User: How can a nanobody grip a helical surface where charged side chains lie among patches of leucine and alanine? My target is a TubC N-terminal docking domain-containing protein from a Bacillota bacterium.

Target: MVQLNAEDIIRGLKRLKSLAKQDILISSRAPDPELWLKTATARKEKYEALITLVEEHGVQRAYQIALDDYASLVALVPPDSDGSLTYAKGEEQALEIFFKTLGLNGDTLQDARSNRVEVGGA

Starting nanobody: QVKLQESGGGLVQPGESLTLSCAVSVRDLKINNMGWYRQAPGKQREMVASINYYGFTNYLDSVKGRFTVSRDNTKNTVKLQMNSLKPEDTAIYYCNALIREGTHYYDYWGQGTQVTVSS

Predicted structure:
Amino acid sequence: MVQLNAEDIIRGLKRLKSLAKQDILISSRAPDPELWLKTATARKEKYEALITLVEEHGVQRAYQIALDDYASLVALVPPDSDGSLTYAKGEEQALEIFFKTLGLNGDTLQDARSNRVEVGGA
Amino acid sequence: QVKLQESGGGLVQPGESLTLSCAVSVRDLKINNMGWYRQAPGKQREMVASINYYGFTNYLDSVKGRFTVSRDNTKNTVKLQMNSLKPEDTAIYYCNALIREGTHYYDYWGQGTQVTVSS
Repeated sequence: MVQLNAEDIIRGLKRLKSLAKQDILISSRAPDPELWLKTATARKEKYEALITLVEEHGVQRAYQIALDDYASLVALVPPDSDGSLTYAKGEEQALEIFFKTLGLNGDTLQDARSNRVEVGGA
Repeated sequence: QVKLQESGGGLVQPGESLTLSCAVSVRDLKINNMGWYRQAPGKQREMVASINYYGFTNYLDSVKGRFTVSRDNTKNTVKLQMNSLKPEDTAIYYCNALIREGTHYYDYWGQGTQVTVSS
């Protein structure tokens, strides 16, 4: 388990949220403004959710939920997905950046991906 | 209003099996995580098994290989198949649902169902 306290994690998440907000503000000048806006918005919203998750449920639970969400997104978003999956790509980017700032290695992310089972229903 | 109803607890002998089931009544919300916690007398509540919307699972180390969690996203039910039960598994088992609304995650809990494994 990563040995970071909640204050340090929230501070890092706030910085990442701030960068995503800047990307939103400049998105109209990007080569593909709709793509930039949607992915930057998804990243901002994911960082907001992670801050709240840490504040309300603690670091250990927040970390595990984020890891499971990341594994789910990577498994569901193919590399050449159409624009309808652009928001999910933004969420995936946010989680990748977050885990890299925590120093997580690829073995940890690989282990999370291997825990999937089939679910019933649609 | 989110309501959770557990079933399937009971008294069994060591080595026997039980299946716990929990139905979650919720309108038009995706349930991010479902799972089972347990609390034995004099001990803290601990996570036993969890499963997210897409089927990613986590287990308490002492139950791996014996317990299997599953969920049905159409019925919003979660089940815990408990095999090779031991006296150490005796506890009240609580169903849990974690629902994300916007940026907030809300925990919902069942009333608990007793599992007793007599020695």

Advisor: It must cover the greasy patches while finding partners for the polar groups it buries. Structures and outcomes here are computed, not measured. Numbering is sequential along each chain, not an antibody scheme, and the baseline is the best design so far.

User: In the binder's CDR2, Gly55 and Thr57 hydrogen-bond to the target backbone at Val117 and Asn115. In CDR3, Tyr105 rests against target Leu53 and His57. What is expected of G55D, T57H and Y105I?

Advisor: Binding is likely much impaired, and no reliable binding mode emerges. Losing either the flexible glycine or the flat ring could be responsible.

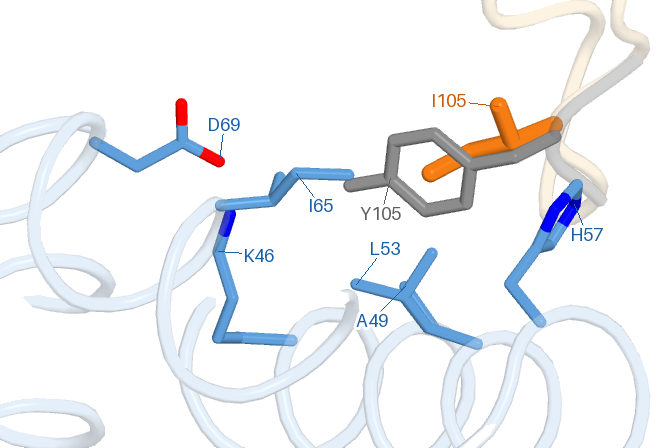
Y105I overlaid on the earlier pose near target Leu53 and His57, with the old side chain gray, the new orange and target residues blue. Throughout, dashed lines are the polar contacts of just the one model drawn; the text follows the consensus of the predictions, so the two can differ.

User: Binder Tyr54 lies against target Ser72 and Leu76, beside Gly55's backbone bond. Is the Y54T, G55S mutant a weaker or stronger partner?

Advisor: Weaker, the prediction suggests, so the starting design stays. The mutant's placement is uncertain, but threonine may be too short to cover the same surface.

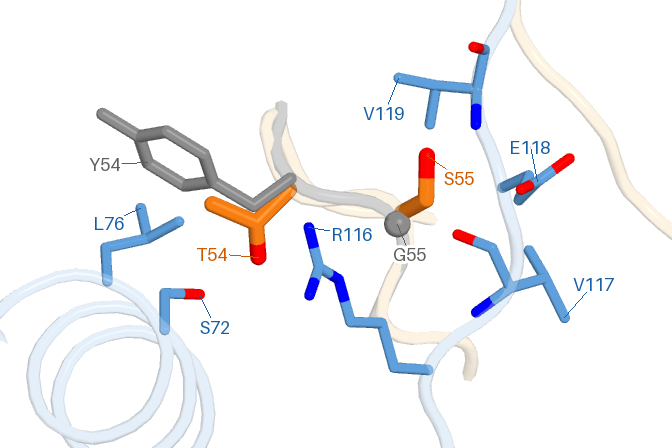
Y54T and G55S overlaid on the earlier pose near target Ser72, Leu76 and Val117.

User: Binder Tyr53 grazes target Val119, while binder Phe56 contacts target Ala71, Ser72, Arg113 and Arg116. Do Y53R and F56Y cost affinity?

Advisor: No, predicted affinity rises, and this becomes the baseline. Arg53 forms a salt bridge with target Glu91, despite target Lys46 nearby, and Tyr56 settles against target Asp68, Ala71 and Ser72. The binder shifts, giving up backbone bonds to target residues 115 to 117, while its Asn52 gains a bond to the target's Asp68 backbone. The new charge pair plausibly helps, though neither change is isolated.

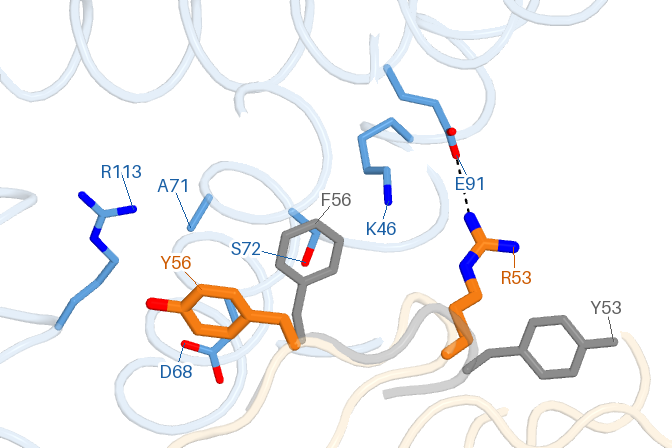
Y53R and F56Y near target Lys46, Asp68 and Glu91, with the old binder overlaid on the new pose.

User: Binder Asn52 hydrogen-bonds to target Asp68 and Ser72, Thr103 brushes target Thr52, and Asp107 pairs with target His57 and Arg61. How should N52G, T103S and D107N compare?

Advisor: Likely far below the baseline, with no dependable placement. Glycine cannot make side-chain hydrogen bonds and asparagine cannot make a salt bridge, so both loops may lose an anchor.

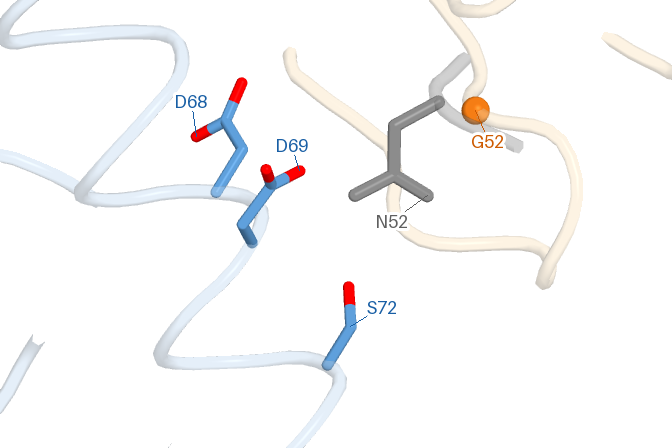
N52G overlaid on the earlier pose near target Asp68, Asp69 and Ser72.

User: Binder Tyr54 now covers target Ser72, Leu73 and Leu76 and bonds to Glu91. Binder Tyr105 covers target Ala49, Thr52 and Leu53. Weaker or stronger with Y54R and Y105V?

Advisor: Much weaker, it appears, and the modelled complex is unresolved. These largely nonpolar patches probably suit rings better than a charged chain or a short branch.

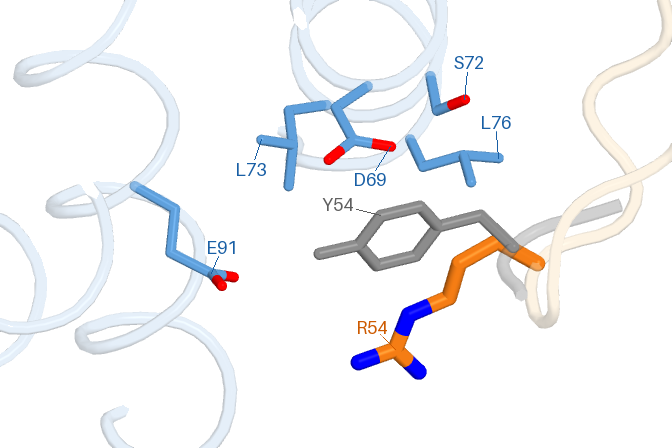
Y54R overlaid on the earlier pose near target Leu73, Leu76 and Glu91.

User: Is affinity lost with N52R and Y105T, which replace the binder's amide at target Ser72 and its ring at target Leu53?

Advisor: Yes, a large loss is predicted, without a clear pose. Arginine may be too long for the asparagine's niche, and threonine too small to replace the ring.

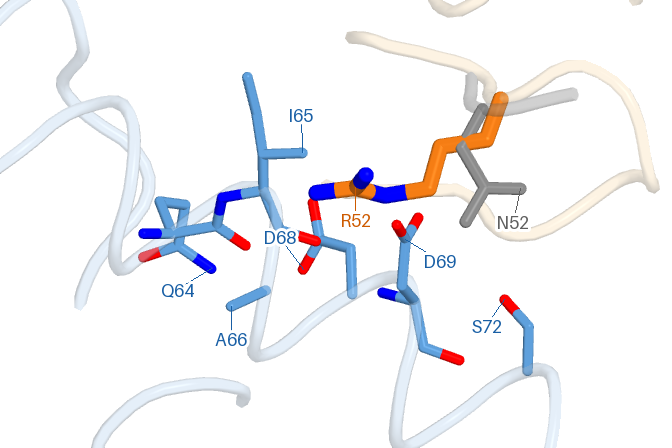
N52R overlaid on the earlier pose near target Asp68, Asp69 and Ser72.

User: What is expected from N52S and Y105E, at those same contacts?

Advisor: Binding is likely far poorer, again with uncertain placement. Serine has less reach than asparagine, and glutamate would bring charge onto a greasy patch near target Glu56.

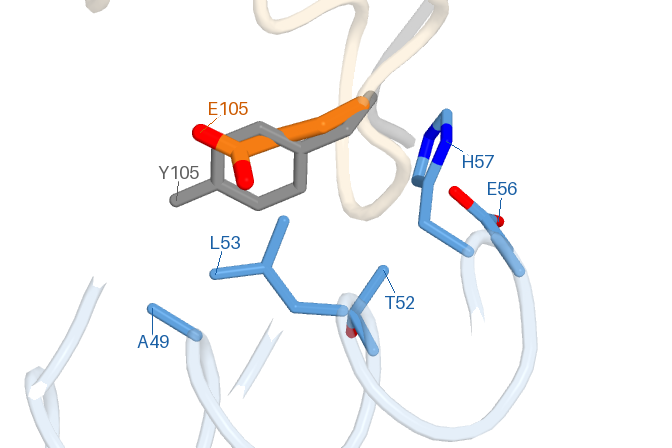
Y105E overlaid on the earlier pose near target Ala49, Leu53 and Glu56.

User: Y54F, T103E and Y105F alter the binder's hydrogen bond to target Glu91, its light touch on target Thr52 and its ring on target Leu53. Weaker or stronger?

Advisor: Stronger, by prediction, and all three carry forward. Phe54 loses the bond but still meets target Ser72. Phe105 keeps the tyrosine's packing and its backbone bonds to target Glu56 and His57, while Glu103 only skims the surface. Both hydroxyls seem dispensable, but the contacts don't explain the gain.

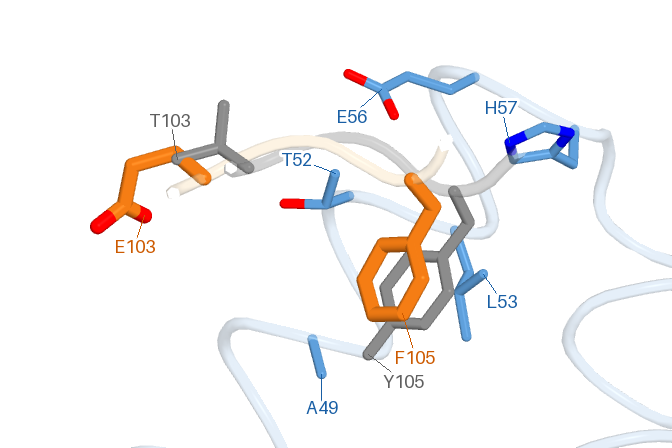
Y105F and T103E near target Thr52, Leu53 and Glu56.

User: Binder Phe54 meets target Ser72, Gly55 grazes target Ala122, and His104 hydrogen-bonds to target Glu56. Does the F54W, G55L, H104Y mutant lose affinity?

Advisor: Yes, predicted affinity falls sharply, and no convincing pose remains. Every replacement is larger, so crowding is a reasonable guess.

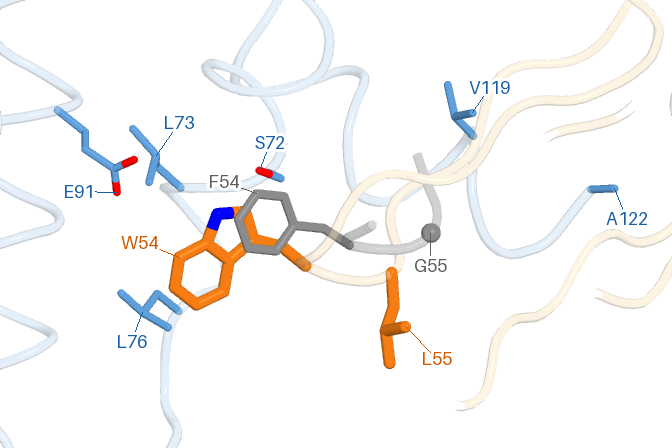
F54W and G55L near target Ser72, Leu76 and Ala122.

User: Binder Tyr56 leans on target Asp68 and Ala71, while binder Thr57 has no lasting contact. What is the outlook for Y56T and T57A?

Advisor: Likely improved, making this the baseline. Thr56 stays against target Asp68 and adds a hydrogen bond to target Ser72, while Ala57 finds no steady partner. Binder Asn58 and Leu98 gain packing against target Gln64 and Arg61 respectively, although Asp107 loses its packing against target His57. A short hydroxyl-bearing side chain may suit this polar spot, but either change could contribute.

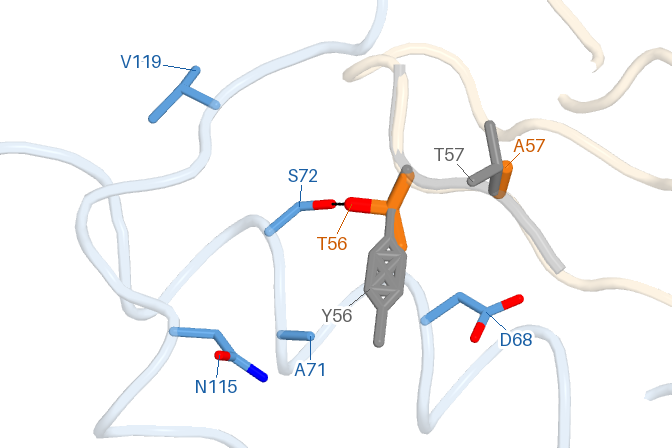
Y56T and T57A near target Asp68, Ala71 and Ser72.

User: Binder Asn52 now bonds to target Asp68, Asp69 and Ser72, Glu103 skims target Thr52, and Phe105 covers target Leu53. Do N52Y, E103S and F105L make a weaker or stronger partner?

Advisor: Far weaker, it appears, with no trustworthy modelled pose. Tyrosine probably disrupts the compact hydrogen-bond network, and leucine, though greasy, lacks a flat face.

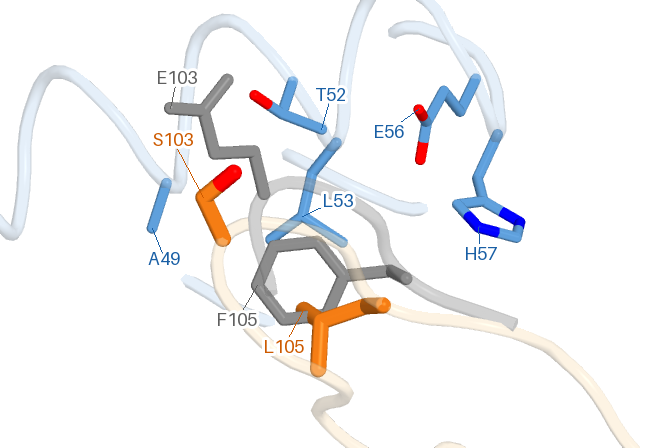
F105L and E103S overlaid on the earlier pose near target Thr52, Leu53 and Glu56.

User: Binder Thr56 bonds to target Ser72, and Asp107 to target His57 and Arg61. Do T56I and D107E give up affinity?

Advisor: Yes, the expected loss is large, and the placement is unclear. Isoleucine lacks the hydroxyl, while glutamate keeps the charge but may carry it too far out.

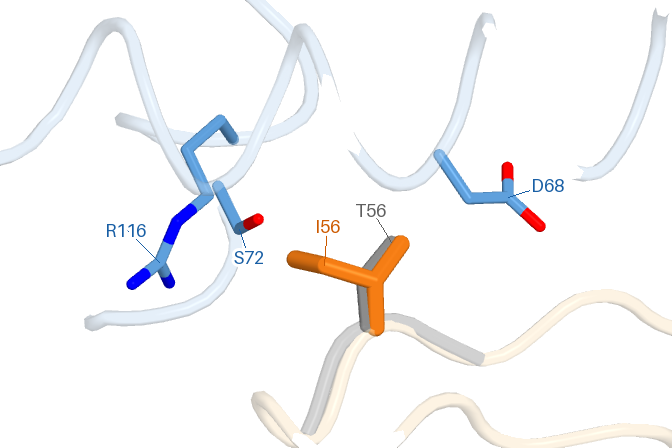
T56I near target Asp68, Ser72 and Arg116.

User: Binder Asn52 holds its network around target Asp69, while Gly55 and Arg100 only brush target Gly120 and Ala49. What is expected of N52F, G55V and R100Y?

Advisor: Binding is likely much impaired, with no settled arrangement. Phenylalanine cannot supply the amide's hydrogen bonds, and valine may strain the loop. The effect of R100Y cannot be separated.

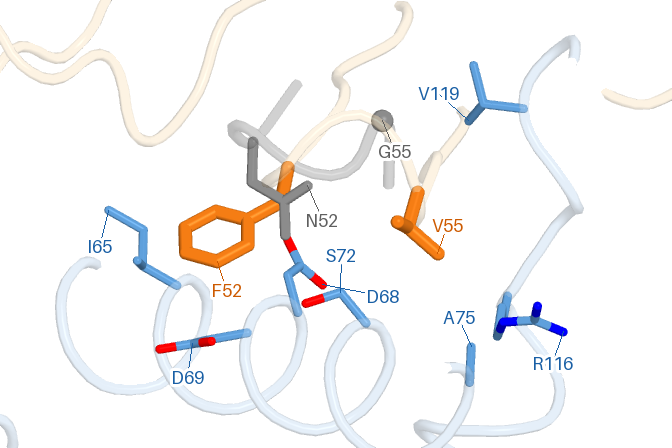
N52F and G55V near target Asp68, Asp69 and Ser72.

User: N52Y and D107Y put rings where the binder bonds to target Ser72 and Arg61. Weaker or stronger?

Advisor: Much weaker in the prediction, which cannot place the binder reliably. Bulky neutral rings probably spoil both polar anchors.

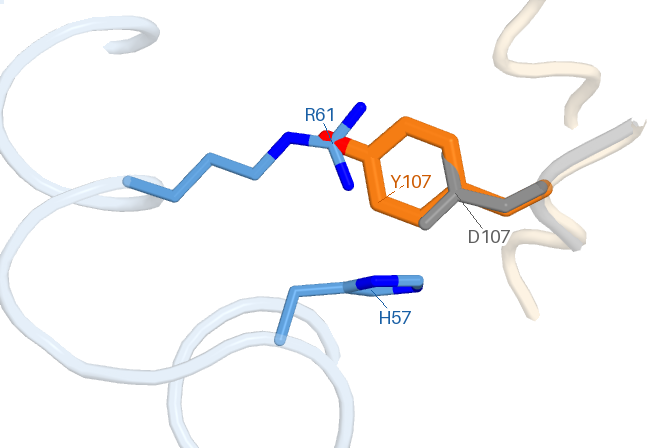
D107Y overlaid on the earlier pose near target His57 and Arg61.

User: Binder Asn52, Phe54 and Thr56 all converge on target Ser72. Is affinity lost with N52S, F54V and T56L?

Advisor: Yes, predicted affinity drops steeply, and the binder sits differently. Ser52 bonds to target Asp68, Val54 meets target Leu67 and Asp68, and Leu56 lies against target Tyr63, Gln64 and Leu67. These contacts apparently fail to replace the grip around target Ser72.

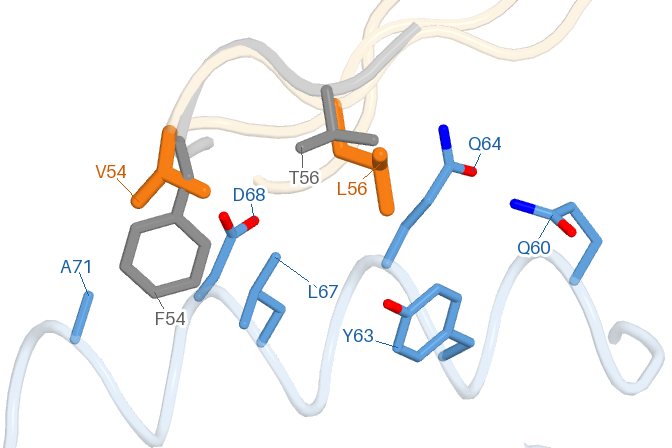
F54V and T56L near target Tyr63, Gln64 and Leu67, with the old binder overlaid on the new pose.

User: Which design is best overall, and what does this target want?

Advisor: The mutant combining Y53R, Y54F, F56T, T57A, T103E and Y105F. It is predicted to be far better than the start, with moderate confidence in its interface.

Sequence: QVKLQESGGGLVQPGESLTLSCAVSVRDLKINNMGWYRQAPGKQREMVASINRFGTANYLDSVKGRFTVSRDNTKNTVKLQMNSLKPEDTAIYYCNALIREGEHFYDYWGQGTQVTVSS

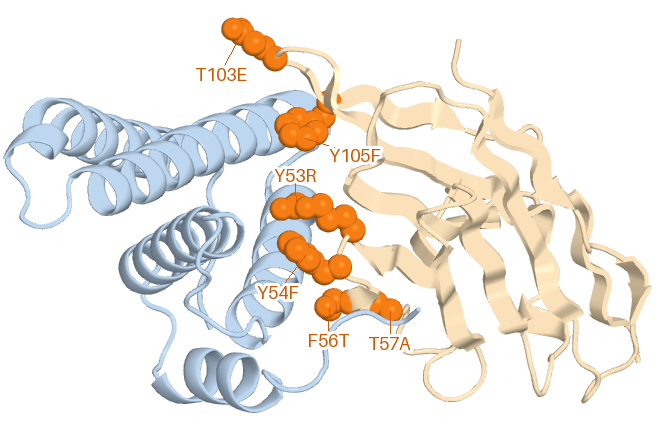
The final complex, with the target pale blue, the binder pale orange and side chains that differ from the start as orange spheres.

The predictions favor compact polar anchors flanked by aromatic rings. In the binder's CDR2, that means Asn52 and Thr56 hydrogen-bonding around target Ser72, Arg53 pairing with target Glu91, and a phenyl ring at position 54. In CDR3, it means His104 at target Glu56, a ring at 105 over target Ala49, Thr52 and Leu53, and Asp107 at target His57 and Arg61.

They disfavor replacing binder Asn52 or Asp107, enlarging Gly55, or putting nonaromatic side chains at 54 or 105. Every mutant combines changes, so each of these preferences remains an inference.